Shaping a nanobody to an RNase H domain

A surface that mixes greasy side chains, positive charges and stretches of backbone poses an awkward chemical problem: a binder has to bury the nonpolar parts without stranding the polar groups beside them. The surface here belonged to an RNase H type-1 domain-containing protein from unclassified Elusimicrobiota, and the binder was a 120-residue nanobody. All structures and binding outcomes came from computer prediction, with nothing measured at the bench.

The target sequence, possibly one domain of the protein: MKKEKKLRIFIDGGSRGNPGHGACGAVFYGASGAVLSEEGKYLGRCTNNFAEYSGLRLALASAARIGAEELEIFSDSELLVKQYNGEYRVKDAALASMMEVIRTAAAGFKAVSLAHVPRAKNKEADRLVNRILDNARHAAPALDKTLAEENAPASKQAELF

The starting nanobody: EVQLVESGGGLVQPGGSLRLSCTTSTSLIFDLDIGWYRQAPGKQRELVASIFGDGSTEYADSMKGRFTISRDNARNTVFLEMNNLTTEDTAVYYCNAREGTATVDVYDYWGQGTQVTVSS

Folding the sequences together gives this model.
Amino acid sequence: MKKEKKLRIFIDGGSRGNPGHGACGAVFYGASGAVLSEEGKYLGRCTNNFAEYSGLRLALASAARIGAEELEIFSDSELLVKQYNGEYRVKDAALASMMEVIRTAAAGFKAVSLAHVPRAKNKEADRLVNRILDNARHAAPALDKTLAEENAPASKQAELF
Amino acid sequence: EVQLVESGGGLVQPGGSLRLSCTTSTSLIFDLDIGWYRQAPGKQRELVASIFGDGSTEYADSMKGRFTISRDNARNTVFLEMNNLTTEDTAVYYCNAREGTATVDVYDYWGQGTQVTVSS
């Protein structure tokens, strides 16, 4: 991938139920307006707002790996945008902790902006998130009550003795 | 790859308390659903408690009211506070983490386990 100093990034996050199984995604555009890459992640059980925050965190981490210096980030979550820009207070403990991680990551760039866009202008990020959610094999990643047959690490159990 | 290290197990008298810790190798603990499981000799491994990325929790019915799961995001650590222990709580306790991928598959990560023994 060609090193890009400036990126335009569209993010999205959502869940099926609130809470429910969630996903986030980010679509990266270079100076030419062509899609450079897409990044997505299944999040397990979470709220819609948690998924939206996760999209921003994913975008910042990916942009850092690309070596970008300036980021224009777009989200269809008015709450995320206003909370990031300091217009709304973050009262939820998990979201507040995540916002601290987000702000630390953002400080590593020369410039970061986060602006709201209508959902109709966020189609590619929305499509990515929905593709992940549509393919989910687990309705919620509630941990199984019994894992002895499928996921137990038999060798690790023997080593613990 | 996520590594999990449990600690805090040991010998305790009935009615006593213990605090188990599970430290993760990742600073991205928000991406993980984390659960405590236990396995007594001759029994299947069973879920004790879960904490999800958004901080919400769930407990197995038999643990309700006695055990508390919590998370310290800054230290990448999940705790299990166990109170009013009985001999039926004797088991190896395991930390599990699940992390999703872009293809909706999940990876399971397991710790080595920590022994809890409740005996007079």
């Amino acid at each position: 991938m060609k090193k890009e100093k400036k990126l335009r990034i569209f993010i999205d996050g959502g869940s099926r139920g609130n809470p429910g199984h969630g996903a986030c995604g980010a679509v990266f555009y270079g100076a030419s307006g062509a899609v450079l890459s897409e990044e997505g992640k299944y999040l397990g059980r979470c709220t819609n707002n948690f998924a939206e925050y996760s999209g921003l965190r994913l975008a910042l981490a990916s942009a850092a790996r690309i070596g970008a210096e300036e980021l224009e980030i777009f989200s269809d979550s008015e709450l995320l945008v206003k909370q990031y820009n300091g217009e709304y207070r973050v009262k939820d403990a998990a979201l507040a902790s995540m916002m601290e991680v987000i702000r630390t990551a953002a400080a590593g760039f020369k410039a970061v902006s986060l602006a709201h866009v209508p959902r109709a202008k966020n189609k590619e990020a929305d499509r990515l998130v929905n593709r992940i959610l549509d393919n989910a094999r687990h309705a919620a990643p509630a941990l199984d009550k019994t894992l002895a047959e499928e996921n137990a690490p038999a060798s690790k159990q023997a080593e613990l003795f | 790859e996520v590594q999990l290290v449990e600690s805090g197990g040991g010998l305790v008298q009935p009615g006593g308390s213990l605090r188990l810790s599970c430290t993760t190798s990742t600073s991205l603990i928000f991406d993980l659903d984390i659960g405590w499981y236990r396995q007594a000799p001759g029994k299947q491994r069973e879920l004790v408690a879960s904490i999800f990325g958004d901080g919400s929790t769930e407990y197995a019915d038999s643990m309700k009211g006695r055990f508390t799961i919590s998370r310290d995001n800054a230290r990448n650590t999940v705790f299990l506070e166990m109170n009013n222990l009985t001999t039926e709580d004797t088991a190896v306790y395991y930390c599990n983490a699940r992390e999703g991928t872009a293809t909706v598959d999940v990876y399971d990560y397991w710790g080595q386990g920590t022994q809890v023994t409740v005996s007079s």

Numbering is sequential along each chain, with no antibody scheme applied. At the start, the nanobody's CDR1 lay against the target's helical residues F50, S97 and M98, CDR2 met R45 through T47, and CDR3 ran along the strand at G40 through Y42. Each step mutated the best design so far, the parent sequence.

The first step introduced G to Y at position 100 and V to L at position 104, both in CDR3, and the result was an improvement in predicted binding. G100 had only grazed the target's K41 and Y42, whereas the tyrosine lay against Y42, L43 and G44. The leucine kept valine's contact with target N135 and added Y42 and A136. The pose shifted, bringing CDR1 onto target V101 and giving up salt bridges to K41. The extra buried surface probably outweighed that loss, and both mutations were carried forward.

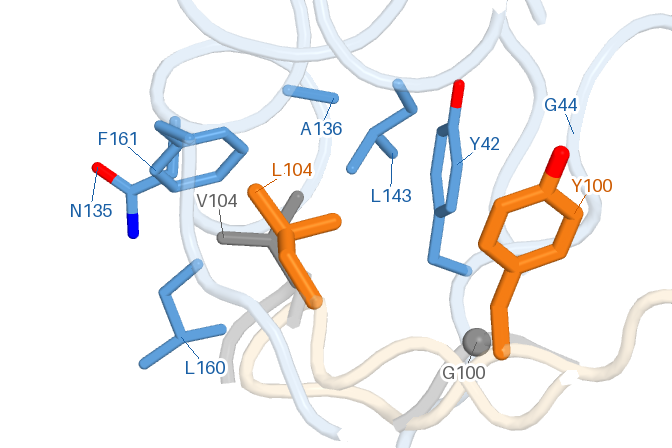
G100Y and V104L near target Y42, G44, N135 and A136, with old side chains gray, new ones orange and target residues blue. In every panel, a dashed line is a polar contact in that particular model; the text goes by what most predictions agree on, which may be fewer bonds.

With F to Y at position 30 and D to E at position 31 in place, the target was predicted to be engaged far worse than by the parent sequence. In CDR1, F30 had nestled among target F50, R57, S97, M98 and V101, while D31 paired with R57. The variant had no reliable pose. A hydroxyl may have been unwelcome in that largely nonpolar patch, or the longer acid may have fitted poorly.

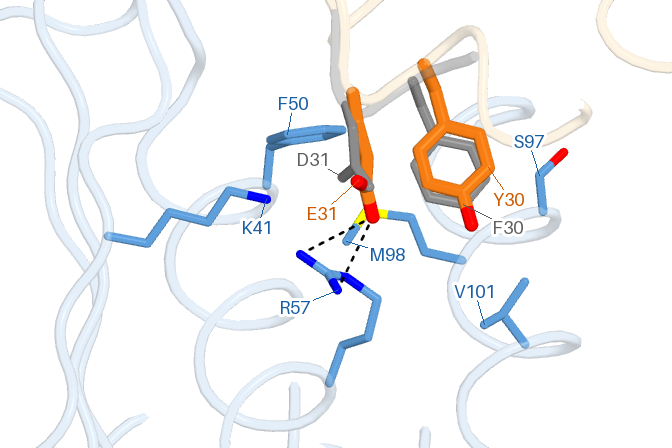
F30Y and D31E near target F50, R57, S97, M98 and V101.

In the variant with D to R at position 54 and V to F at position 106, modelled recognition was far poorer. CDR2's D54 had rested on target C46 and F50 and hydrogen-bonded to the backbone of T47, while CDR3's V106 only brushed L143. The model could not place the variant with confidence. Arginine cannot accept a hydrogen bond as aspartate does, and it would bring positive charge near target R45, making it the likelier culprit.

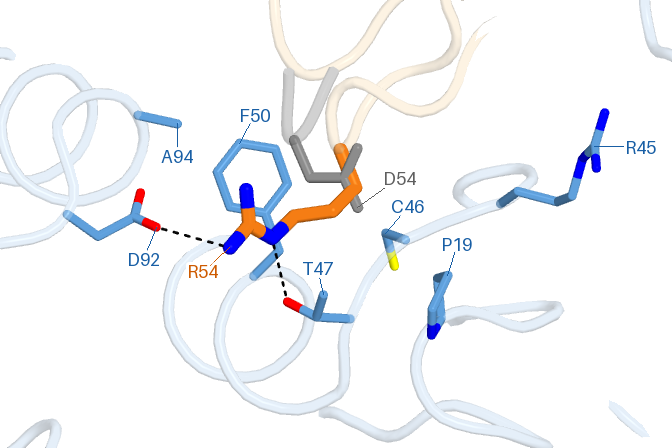
D54R near target R45, C46, T47 and F50.

Introducing F to R at position 52 and L to N at position 104 gave essentially no shift in predicted binding. The CDR2 arginine still lay against target R45, as phenylalanine had, but now like charges were close, and the nanobody's E58 lost its salt bridge to R45 as the pose moved. The asparagine left target Y42, hydrogen-bonded to the backbone of N135 and touched A136 and A139. Nanobody D31 also regained its salt bridge to K41. Gains and losses may have cancelled, and the parent sequence stayed.

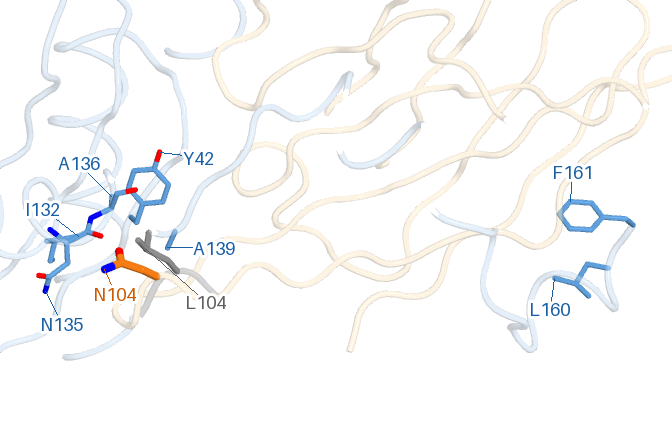
L104N near target Y42, N135, A136 and A139.

With S to I at position 56 and R to Q at position 98, computed engagement was far worse. CDR2's S56 had hardly reached target R45, and CDR3's R98 had leaned on L147. No dependable pose emerged, so it was unclear whether losing the long, charged arginine or adding a branched side chain did the damage.

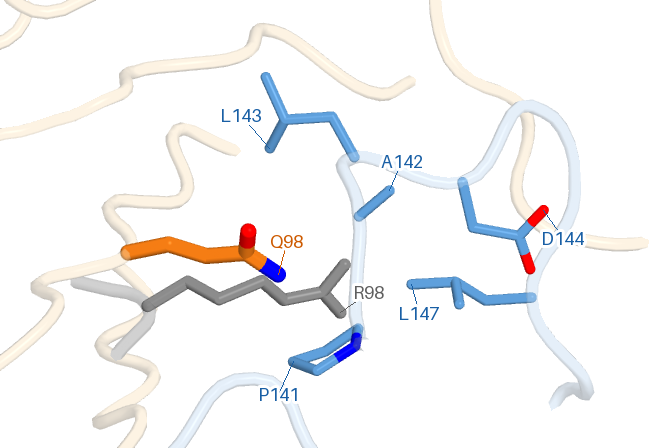
R98Q near target L143, D144 and L147.

In the variant carrying F to H at position 30 and V to T at position 106, predicted recognition was poorer than in the parent sequence, and the pose was uncertain. Both mutations added polarity. Since V106 was peripheral, the more plausible cost was putting histidine where phenylalanine had covered target F50, M98 and V101.

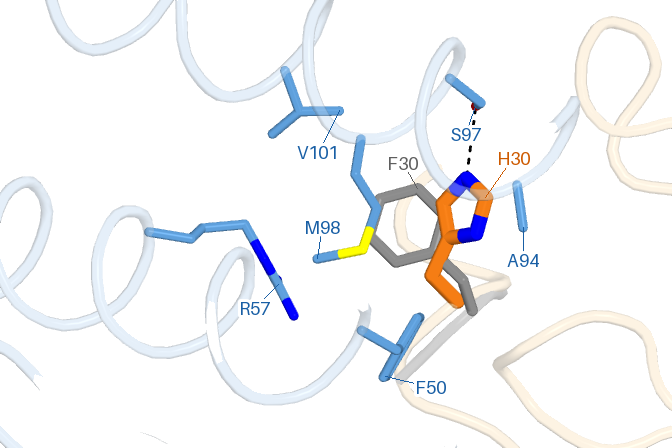
F30H near target F50, S97, M98 and V101.

The next step brought F to E at position 30 and Y to R at position 107, and with them a steep decline in predicted binding. The model settled on no pose. CDR3's Y107 had made no steady contact with the target, so suspicion fell on the glutamate, whose charge would be costly to bury beside target F50 and M98, even with R57 nearby.

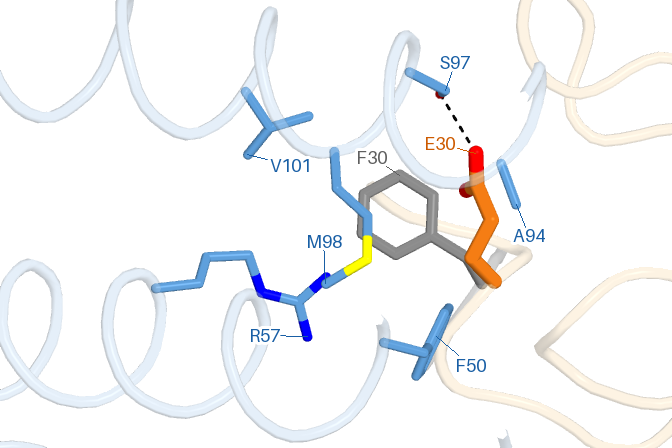
F30E near target F50, R57, M98 and V101.

With G to Y at position 55 and L to M at position 104, the target was expected to be engaged less well. G55 had skimmed target A94, and L104 had fitted against Y42, N135 and A136. Without a trustworthy pose the cause stayed open, though a ring in place of glycine could have crowded or strained CDR2.

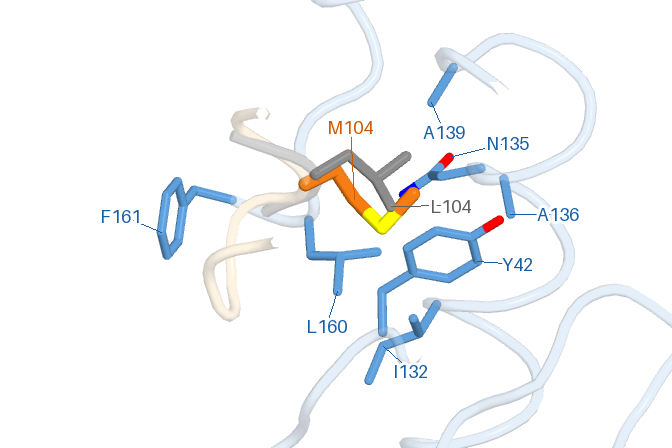
L104M near target Y42, N135, A136 and A139.

In the variant with G to L at position 53 and D to W at position 54, modelled recognition was poorer, with no well-defined pose. G53 had sat just within reach of target F50 and A94. The added bulk may not have fitted there, and tryptophan, like arginine earlier, could not have reproduced D54's hydrogen bond to the T47 backbone.

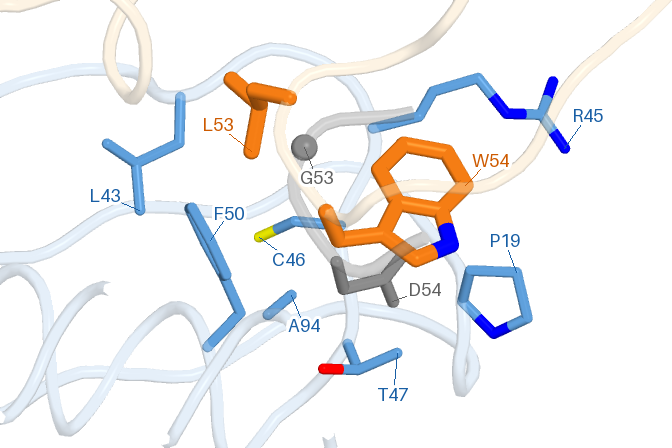
G53L and D54W near target C46, T47, F50 and A94.

Introducing D to Q at position 33 and D to N at position 108 gave an improvement in predicted binding. In CDR1, position 33 traded a glancing contact with target R45 for one with L147. In CDR3, position 108 went from grazing L147 to grazing both T146 and L147. Such light contacts did not explain the gain, although neutral amides may be easier than acids to hold beside a leucine. Both mutations joined the parent sequence.

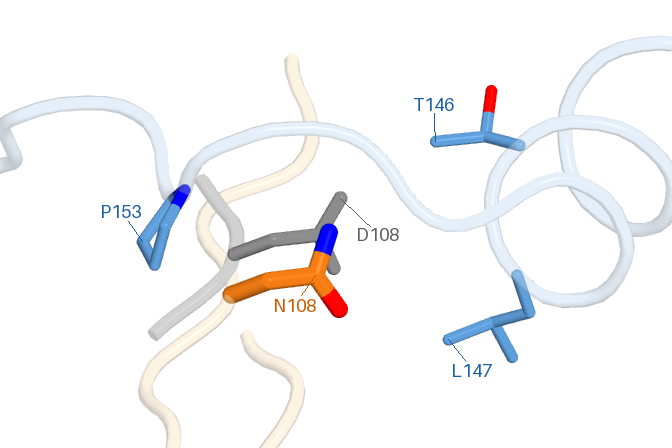
D108N near target T146, L147 and P153.

With Y to R at position 100 and N to F at position 108, predicted engagement was far worse, and no convincing pose remained. Y100 had spread across target Y42, G44 and L143, while N108 sat at the rim. Replacing that broad ring with a flexible, charged chain probably hurt, but the phenylalanine may have contributed.

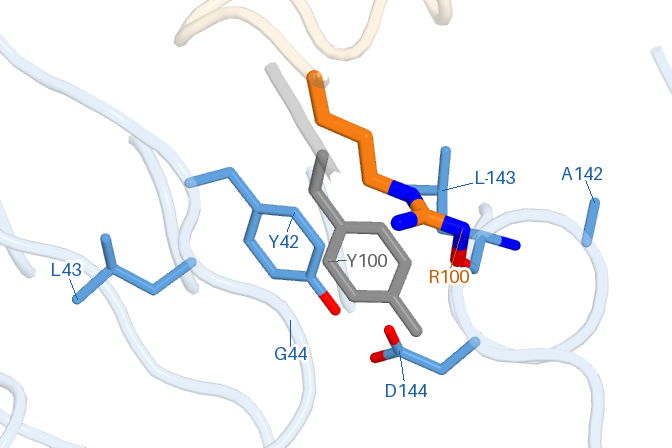
Y100R near target Y42, L43, G44 and L143.

In the variant with L to Y at position 28 and D to G at position 31, computed recognition was greatly improved. The tyrosine kept leucine's contact with target V101 and also lay against R57. The glycine gave up the salt bridges that D31 made to K41 and R57 in this parent. Nanobody F30 moved off R57 and V101 and onto A94, while Y100 gained a backbone hydrogen bond to K41 and contact with L43. A larger ring and a more flexible CDR1 may together have let the loops seat better. Both mutations were kept.

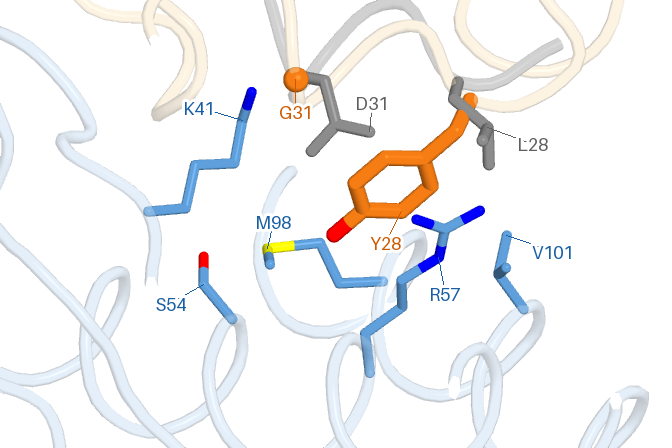
L28Y and D31G near target K41, R57 and V101.

Introducing F to E at position 30, this time with Y to L at position 107, caused a large drop in predicted binding and left the pose unresolved. F30 had been lying on target F50, A94, S97 and M98, and Y107 still had no stable contact. The same outcome with a different partner mutation strengthened the case against burying an acid here, though Y107 had changed both times.

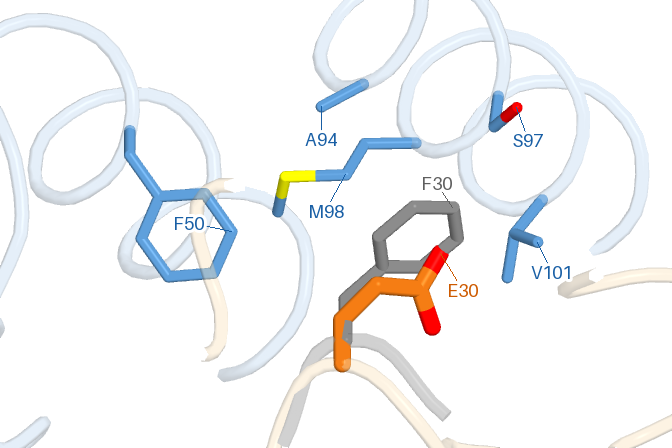
F30E near target F50, A94, S97 and M98.

With Y to S at position 100 and L to F at position 104, the target was predicted to be engaged far worse, in no reliable pose. Serine was too small to replace tyrosine's coverage of target Y42, L43, G44 and L143, and phenylalanine may have been too bulky for leucine's place by N135 and A136. Either could have been responsible.

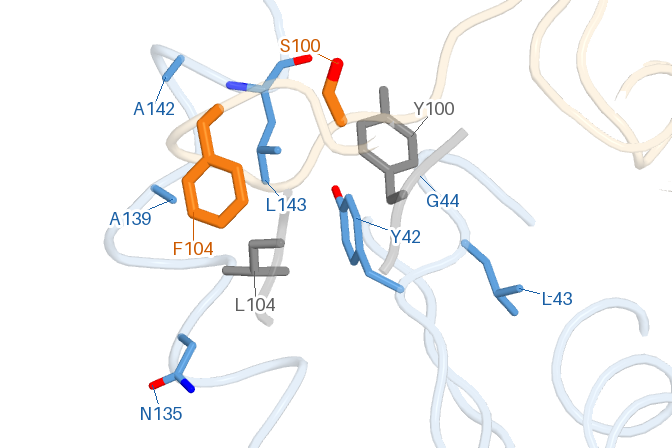
Y100S and L104F near target Y42, L43, G44 and N135, with the variant laid onto the parent's pose.

In the variant with R to F at position 98 and T to M at position 101, modelled recognition was far poorer. Phenylalanine still touched target L147 but lacked arginine's hydrogen bond to the L143 backbone. T101 had paired backbone to backbone with target Y42, whereas methionine made no lasting contact, and nanobody A102 came away from G40 and I132. CDR3 seemed to have peeled off the strand, and new contacts around target L147, N151 and P153 did not compensate.

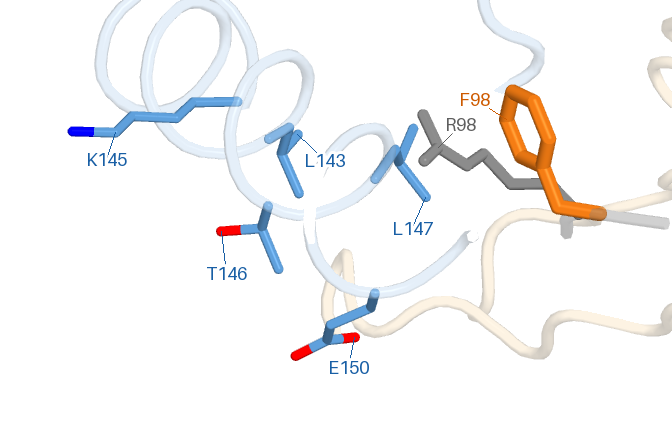
R98F near target L143, K145, T146 and L147.

The best design came from the twelfth step and carried Y28, G31, Q33, Y100, L104 and N108. It had a confidently modelled interface and was predicted to bind far better than the starting nanobody.

Its sequence: EVQLVESGGGLVQPGGSLRLSCTTSTSYIFGLQIGWYRQAPGKQRELVASIFGDGSTEYADSMKGRFTISRDNARNTVFLEMNNLTTEDTAVYYCNAREYTATLDVYNYWGQGTQVTVSS

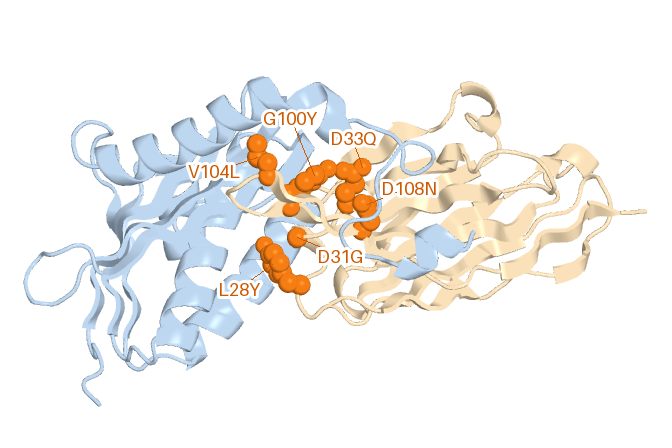
The final complex, with the target pale blue, the nanobody pale orange and side chains that differ from the start as orange spheres.

Because mutations came in pairs, preferences at single positions remained inferences. In CDR1, the predictions favored phenylalanine at 30 against the target's F50 and M98, with tyrosine at 28 over R57 and V101 alongside glycine at 31. In CDR2, they favored aspartate at 54 for the T47 backbone, and the best design kept F52 and E58 against R45. In CDR3, they favored tyrosine at 100 across Y42 through G44, threonine at 101 for backbone pairing, and arginine at 98 reaching L143 and L147. Leucine served at 104, with asparagine a possible alternative, and neutral amides suited 33 and 108 near L147.

The changes to avoid, by these predictions, were polar or charged groups at 30, bulk at 53 through 55, and loss of the ring at 100. Overall, the models favored aromatic packing and hydrogen bonds to the target's backbone over keeping every salt bridge.